Redesigning a nanobody against a Hymenobacter BLUF protein

Target, from a BLUF domain-containing protein of Hymenobacter: MSYHCIVFVSTATIEFGEAELLKLLTQAWALHQEHGITGMMAYSNGRFLQVLEGSQAAVQSVYNNIAADLRHGKLEKLADGPVPHREFAEWHMGFATPPGSRVQLPGFLPLVNLPAAGQIRQLLHDFLALSEEPVR

Starting nanobody: QVQLQESGGGLVQAGGSLRLSCAASGISISSAILAWYRQTPGKQRERIAIIIASYGTKYVDSVKGRFTISRDDAKNTMYLQMNSLIPEDTAVYYCNLRKYNGAIATQFWGRGTQVTVSS

Predicted starting complex, target first:
């Protein structure tokens, strides 16, 4: 028995503060619970990183729905393939917060409390430490 | 067979600039995590710059504002622009490529290129 995982980045088209991120997380949680999806997201410097885990059909369907969302664009897949198990099985969608964040909202997980032991977890750590300098 | 080949190292006077290149063959750098590391004798290899896909970058404090990592997907090559060099930047510089297939990352390393900054 295996699952499918898509990891992707995207660029927000609007500015997301804490209230907007909470609304996004709440919408994502409901959709993912309905479709048996687990995962994690992060937001840094106007960009999202998202991890989706579930059956191949469910992950693809939810990815397509997210890709059509006008609140972001410029999607780029970093990983898309089978996995032997879920790395974020306890979260229909969690939100990893950067170092030093004091956010105390449901579903928000401080990066310092997220073990770096997964290949995908390490990517979350790298993403949240990104500098604000532009890519040339 | 995957190969990463660095070039552009050498001897430079303090205050000078160098541009390192890392050409990949046998693998596309598209959607990869790209990084530069450096190592001085007797010390562990240190990651000094990273770029995730086509987005932002992270730098260690000692090189911020002086070094810029970049990529050119059409040439399948990553770069490190090094400005305002100081003798403490003397090291062997390695490029690193990490690419995911599913949840499994595979890493590739270049052979390294020497940068020597004289006072």
């Amino acid at each position: 028995m295996s699952y499918h995982c898509i990891v992707f980045v995207s660029t927000a088209t609007i500015e997301f503060g804490e209230a907007e991120l909470l609304k996004l997380l709440t919408q994502a949680w409901a959709l993912h619970q309905e479709h048996g999806i687990t995962g994690m997201m992060a937001y840094s410097n106007g960009r999202f990183l998202q991890v989706l885990e579930g059956s191949q059909a469910a992950v693809q369907s939810v990815y397509n729905n997210i890709a059509a969302d006008l609140r972001h664009g410029k999607l780029e897949k970093l990983a898309d393939g089978p996995v032997p198990h879920r790395e974020f099985a306890e979260w229909h969608m969690g939100f990893a917060t950067p170092p030093g964040s004091r956010v105390q909202l449901p579903g928000f997980l401080p990066l310092v409390n997220l073990p770096a032991a997964g290949q995908i977890r390490q990517l979350l750590h790298d993403f949240l430490a990104l500098s604000e300098e532009p890519v040339r | 067979q995957v190969q990463l080949q660095e070039s552009g190292g050498g001897l430079v006077q303090a205050g000078g600039s160098l541009r390192l290149s890392c050409a990949a063959s046998g693998i596309s750098i598209s959607s990869a995590i790209l990084a530069w590391y450096r190592q001085t004798p007797g010390k562990q290899r240190e990651r000094i710059a990273i770029i995730i896909a086509s987005y932002g970058t992270k730098y260690v404090d000692s090189v911020k504002g002086r070094f810029t990592i970049s990529r050119d997907d059409a040439k399948n090559t990553m770069y490190l622009q090094m400005n305002s060099l100081i003798p403490e930047d003397t090291a062997v510089y390695y490029c690193n490529l990490r690419k995911y297939n599913g949840a499994i990352a595979t890493q590739f390393w270049g052979r390294g290129t020497q940068v020597t900054v004289s006072s």

The site spanned target strands carrying Val9, Arg47 and Glu76, and a helical stretch from Gln119 to Phe127. The nanobody met the strands mainly with its second binding loop, CDR2, and the helix with CDR2 and CDR3, while CDR1 touched both. Residues are numbered sequentially along each chain, with no antibody scheme.

All structures and binding effects here are computed estimates that only experiments could confirm. Each design was built on and compared with the best so far, called the reference. Replacements always refer to the nanobody.

The first design was I50P+Y100A. Ile50 in CDR2 rested against the target's Asp126, while Tyr100 in CDR3 lay on Ala79, Gln119, Ile120 and Leu123 and hydrogen bonded to the Gln119 backbone. The pair gave a predicted loss and was dropped. No reliable pose emerged. Alanine removes a broad aromatic surface and proline can distort a strand, so either could have been responsible.

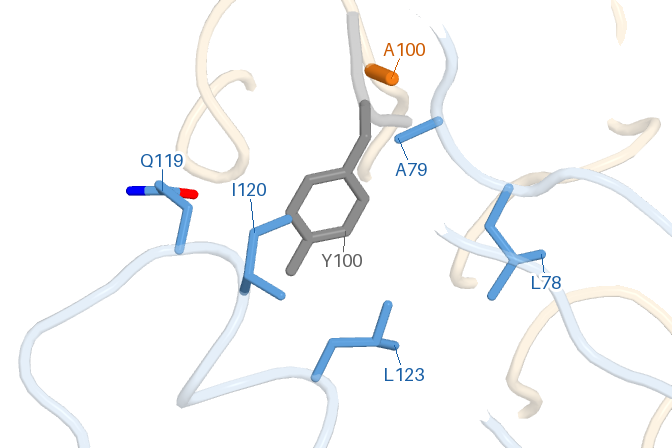
Y100A laid onto the earlier pose near Ala79, Gln119, Ile120 and Leu123, with the old side chain gray, the new one orange and target residues blue. Dashes in these pictures mark polar contacts in a single prediction; the description keeps to bonds found in a majority of the models.

In S31R+Y59H, the CDR1 serine had hydrogen bonded to the target's Glu76 and Lys77 backbone, and the CDR2 tyrosine had grazed Glu133. Computed binding went up, making this the reference. Arg31 lay against Glu76, His59 hydrogen bonded through backbone with Glu132, and the nanobody's Lys58 gained a bond to the Ala129 backbone. A positive side chain may suit the acidic Glu76, though neither replacement was tested alone.

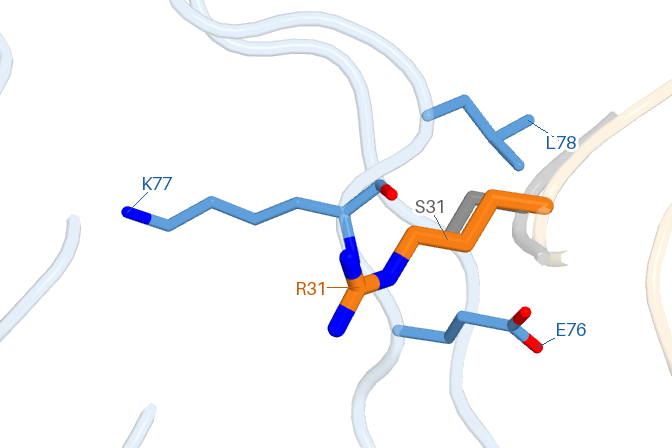
S31R beside the target's Glu76, Lys77 and Leu78.

R98Y replaced a CDR3 arginine that formed a salt bridge with the target's Asp126. The calculation disfavored it and could not place the nanobody with confidence. Tyrosine can hydrogen bond, but it has no positive charge to offer an aspartate.

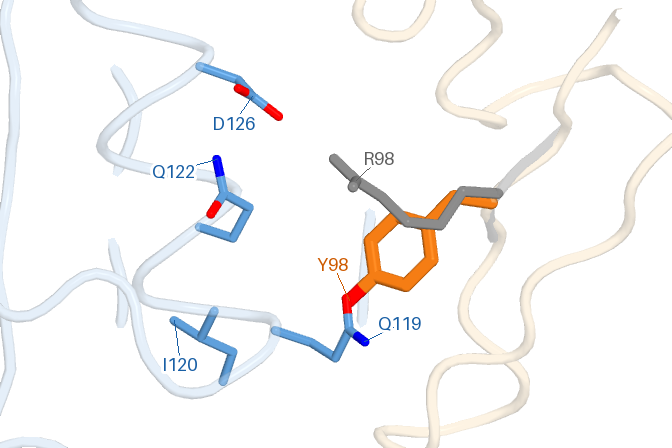
R98Y near the target's Gln122 and Asp126.

R98H put histidine in place of the same bridging arginine. This was predicted to be very harmful, again with no dependable pose. Histidine is shorter and mostly neutral, so both results suggest a need for arginine's charge and reach.

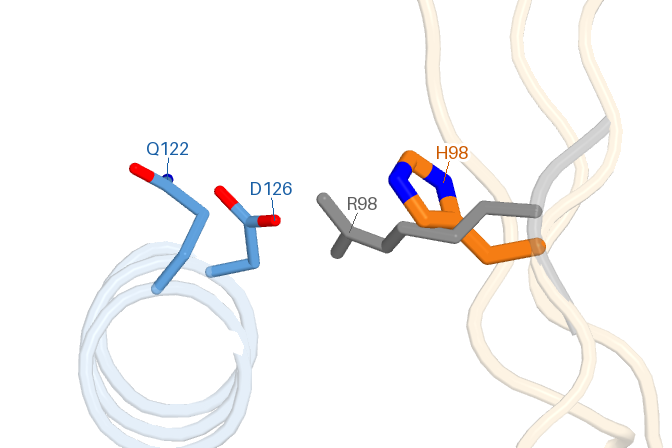
R98H with the target's Gln122 and Asp126.

I52V+R98H combined that histidine with a trim of Ile52, which sat against the target's Asp126, Phe127 and Leu130. A large predicted loss followed, and the pose was uncertain. Since R98H did similar damage alone, little could be learned about the valine.

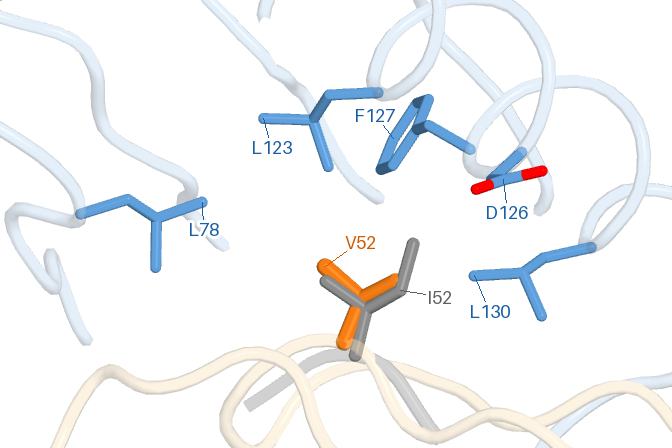
I52V among the target's Leu78, Leu123, Asp126, Phe127 and Leu130.

I104V shortened a CDR3 residue that only brushed the target's Gln119. It was predicted to be harmless but no improvement, so the reference stayed. Valine made no lasting contact, consistent with a peripheral position.

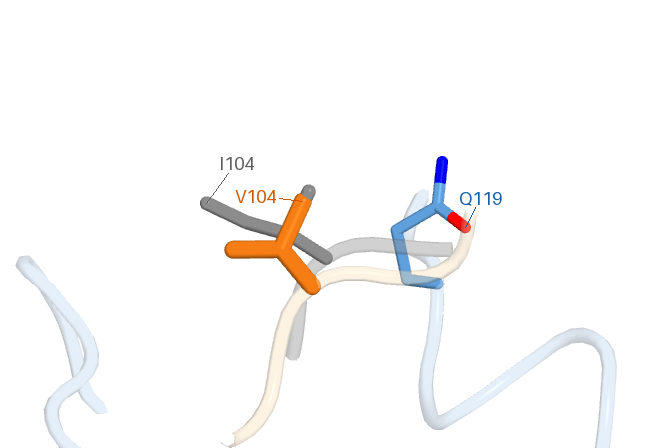
I104V next to the target's Gln119.

S54I+G56R changed CDR2, where Ser54 hydrogen bonded to the target's Glu76 and Gly56 skimmed Arg47, Leu130 and the tail beyond it. The pair was computed to be unfavorable. Ile54 held Glu76 through backbone, while Arg56 lay on Phe127, hydrogen bonded to its backbone and to Ser44, and formed a salt bridge with Glu132. Those additions do not explain the result. Losing the serine hydroxyl, or bringing positive charge near the target's Arg47, may have outweighed them.

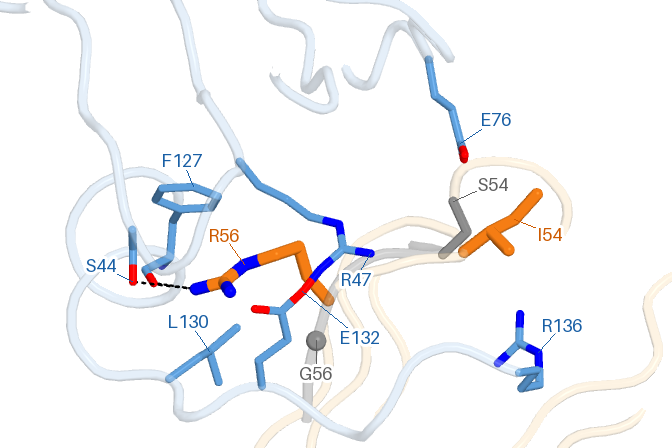
G56R and S54I with the target's Ser44, Arg47, Glu76, Phe127 and Glu132.

Next came I33T+Y55W. Ile33 in CDR1 touched the target's Leu123, and Tyr55 in CDR2 covered Val9, Ser10, Arg47 and Glu76 while hydrogen bonding to the Lys74 backbone. Computed binding fell sharply, leaving no trustworthy pose. Threonine may have weakened a hydrophobic contact, or tryptophan may have been too bulky.

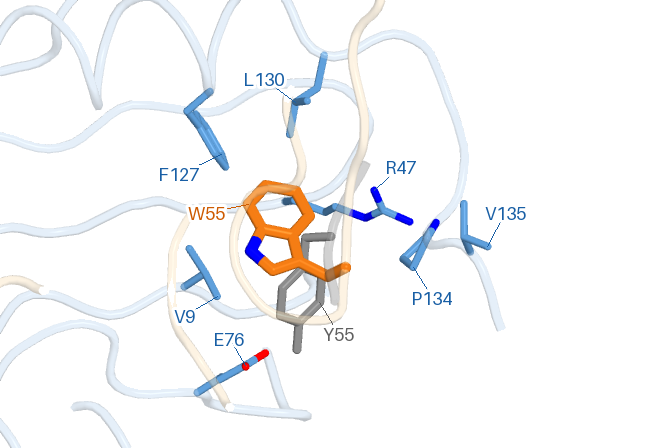
Y55W near the target's Val9, Arg47, Glu76 and Phe127.

Y55D exchanged that same tyrosine, spread across the target's strands, for a small acid. The result was a large predicted gain and a new reference. Asp55 formed a salt bridge with the target's Lys74, despite sitting near the negative Glu76, and the pose shifted. The nanobody's Ile52 left Leu130 and made a backbone hydrogen bond with the target's Arg47, while Ala53 settled against Glu76. The basic neighbors probably suited an acid, and removing the ring may have let the loop reseat.

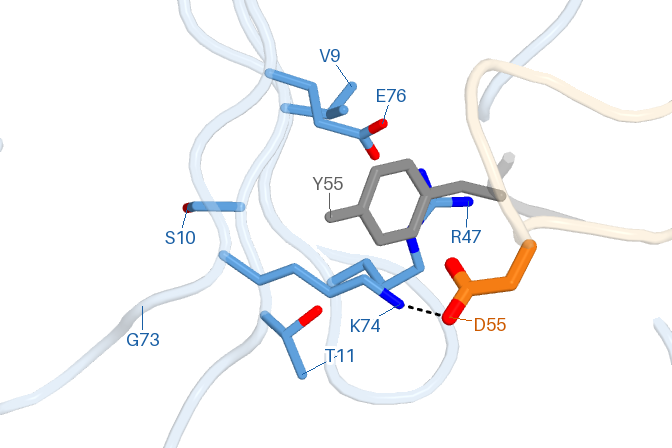
Y55D with the target's Val9, Arg47, Lys74 and Glu76.

I33W enlarged the residue resting on the target's Leu123. It was strongly disfavored by the calculation, which found no convincing pose. The space beside the helix probably could not take so large a ring.

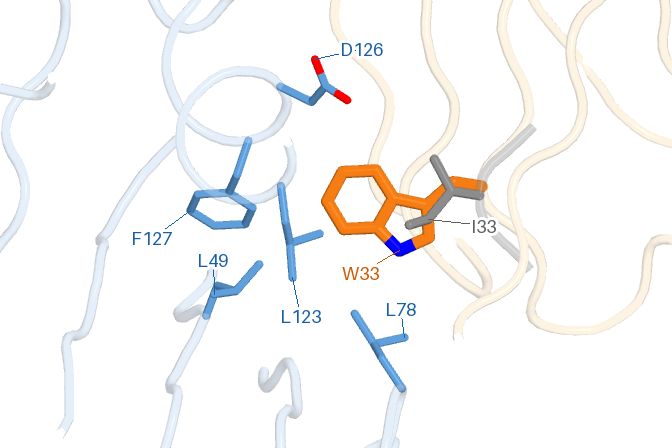
I33W facing the target's Leu78, Leu123, Asp126 and Phe127.

G56I+H59Y replaced a glycine that barely reached the target's Arg47 and restored the original tyrosine where histidine grazed Ser131. The pair was predicted to be helpful and became the reference. Ile56 nestled against the target's Val9, Arg47 and Phe127, and Tyr59 made a backbone hydrogen bond with Ser131. The nanobody's Asp55 now paired with the target's Arg47 and Ile52 reached Leu78, although contacts with Leu130 were lost. Filling a largely hydrophobic gap was a plausible source of the gain.

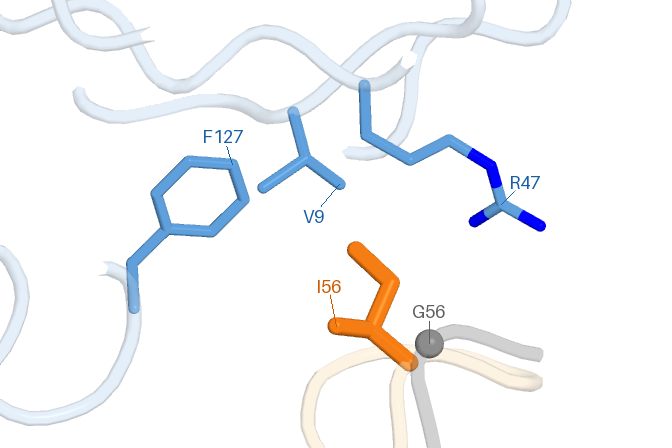
G56I beside the target's Val9, Arg47 and Phe127.

In K58I+I104L, the lysine had hydrogen bonded to the target's Phe127 backbone and the isoleucine had just touched Gln119. Computed binding was essentially unchanged, and the reference was retained. Ile58 leaned on Phe127 and Leu130, perhaps trading a polar contact for comparable packing, while Leu104 stayed marginal.

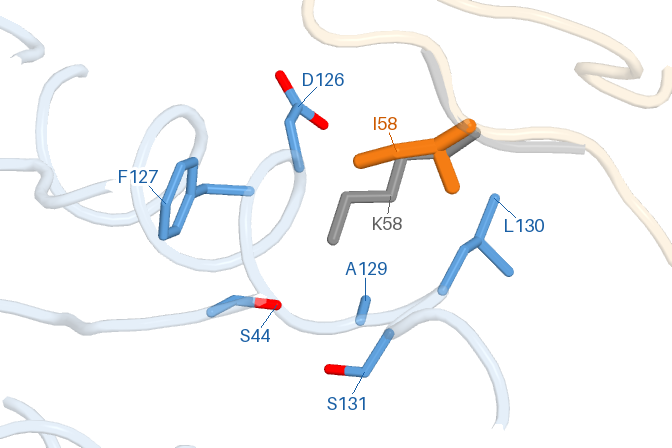
K58I near the target's Phe127, Ala129 and Leu130.

A103S+Q107E altered CDR3, where Ala103 touched the target's Gly81 and Gln107 had no stable partner. The calculation favored this design, and it took over as the reference. Ser103 sat against the target's Glu87 and Ile120, while Glu107 still made no persistent contact. Elsewhere, the nanobody's Arg31 moved onto Lys77 and Leu78, and Tyr100 left Ala79. The loops seemed to have resettled, but the contacts gave no clear reason for the gain.

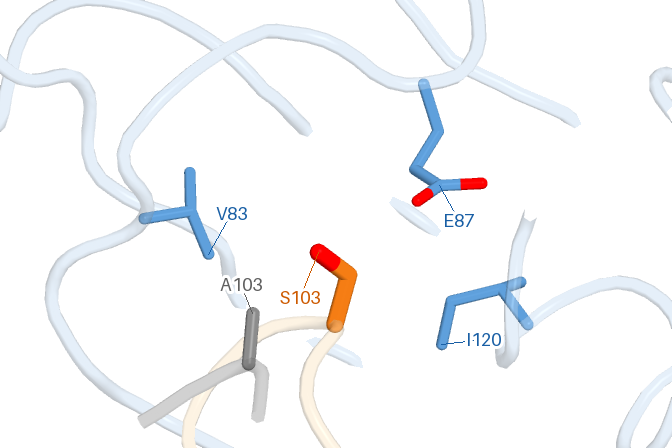
A103S with the target's Val83, Glu87 and Ile120, the old binder laid onto the new pose.

N101V+G102Y changed the CDR3 tip. Asn101 lightly touched the target's Gly81 to Val83, and Gly102 hovered near Cys5, Val7, Ala79 to Gly81, Val83 and Ile120. Computed binding went down. Val101 found no regular partner, Tyr102 lay on the target's Pro82, and the nanobody's Ser103 gave up Glu87 and Ile120 for Val83. The larger ring may have displaced the loop.

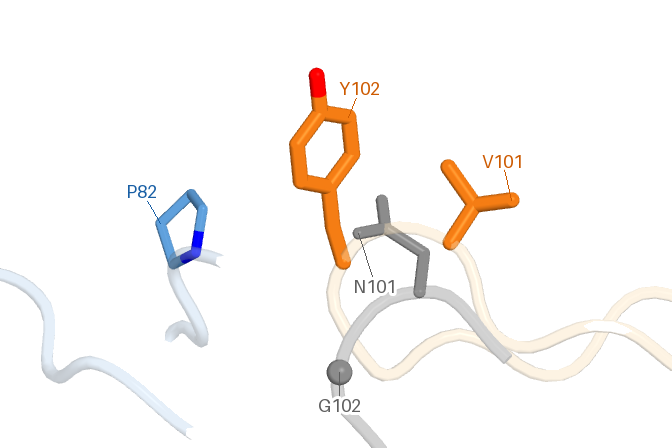
G102Y and N101V near the target's Pro82, the old binder laid onto the new pose.

R31W+G102L replaced that glycine along with the arginine lying on the target's Lys77 and Leu78. This gave a predicted loss. Trp31 stretched from the target's Lys77 to Asp80, and Leu102 reached Cys5, Ala79 and Val83. However, the nanobody's Ser103 again lost Glu87 and Ile120, and Ile56 lost Phe127. Bulk at 102 may have disturbed the loop, though neither design isolated it.

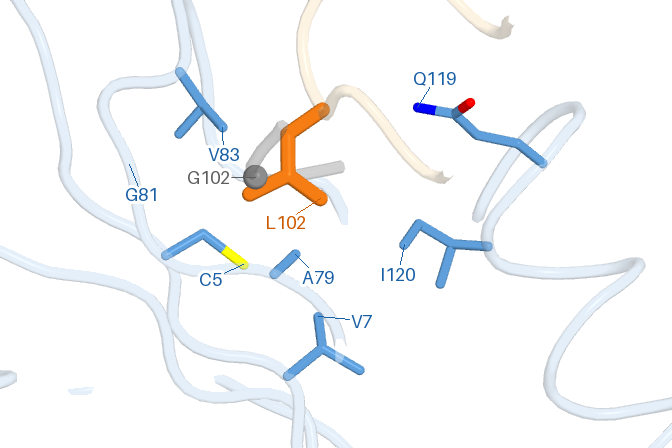
G102L among the target's Cys5, Val7, Ala79, Val83 and Ile120.

In A53F+Y100E, the alanine had rested on the target's Glu76, and the tyrosine had held Gln119, Ile120 and Leu123. The combination was computed to be highly unfavorable, with no well-defined pose. Phenylalanine could have crowded the strands, and glutamate was probably a poor match for the hydrophobic helix face.

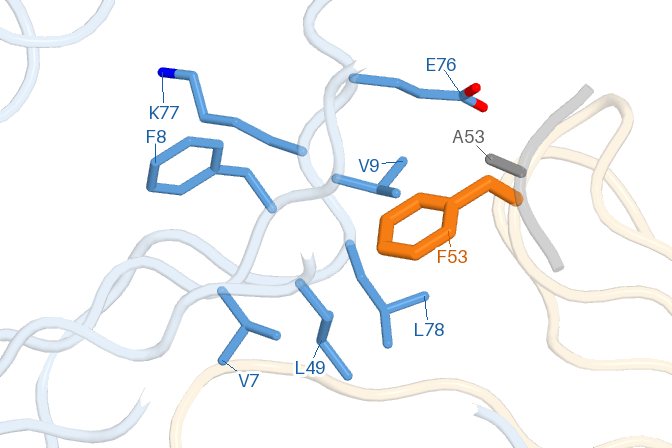
A53F near the target's Val7, Val9, Glu76 and Leu78.

I56V removed one carbon from the side chain touching the target's Val9, Arg47 and Phe127. It was predicted to be harmful. Valine kept Arg47 and Phe127 but no longer reached Val9, and the nanobody's Lys58 lost its bond to Ala129. Even with Ala53 picking up Val9, the shorter residue apparently filled the gap less well.

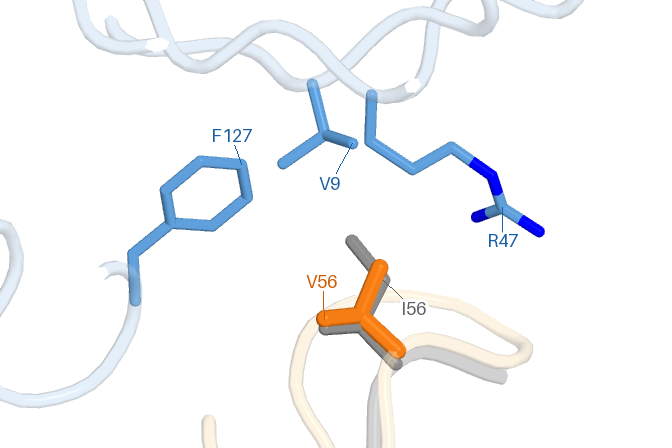
I56V with the target's Val9, Arg47 and Phe127.

The best design overall carried S31R+Y55D+G56I+A103S+Q107E, with a confidently modelled interface and a large predicted gain over the start.

Final nanobody: QVQLQESGGGLVQAGGSLRLSCAASGISISRAILAWYRQTPGKQRERIAIIIASDITKYVDSVKGRFTISRDDAKNTMYLQMNSLIPEDTAVYYCNLRKYNGSIATEFWGRGTQVTVSS

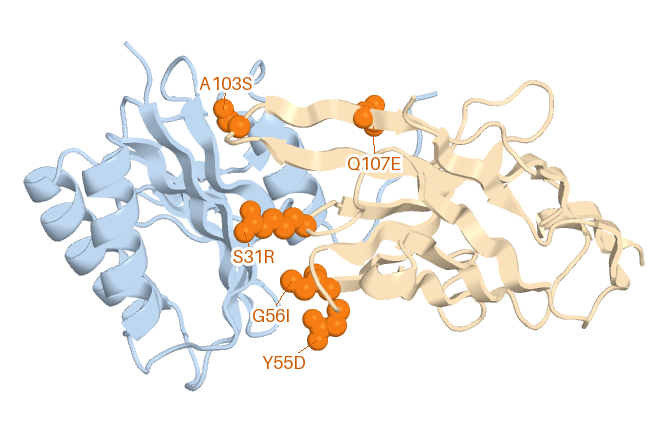
The final complex, with the target pale blue, the nanobody pale orange and side chains that differ from the start as orange spheres.

On the target's helix, the predictions favored arginine at nanobody position 98 to pair with Asp126, which the framework Arg47 also bridged. They favored a medium hydrophobic residue at 33 against Leu123 and, on evidence from paired replacements only, tyrosine at 100 across Gln119, Ile120 and Leu123. On the strands, they favored a small acid at 55 near the target's Arg47 and Lys74, and isoleucine at 56 to span Val9 and Phe127. Ala53 and Ser54 met Glu76, and Ile52 linked Leu78 to the helix.

Positions 58 and 104 looked tolerant of the hydrophobic replacements tried. The calculations argued against removing the charge at 98, shortening 56 or putting tryptophan at 33, and less directly against bulk at 53 or 102. Extra contacts from a larger side chain did not by themselves improve predicted binding.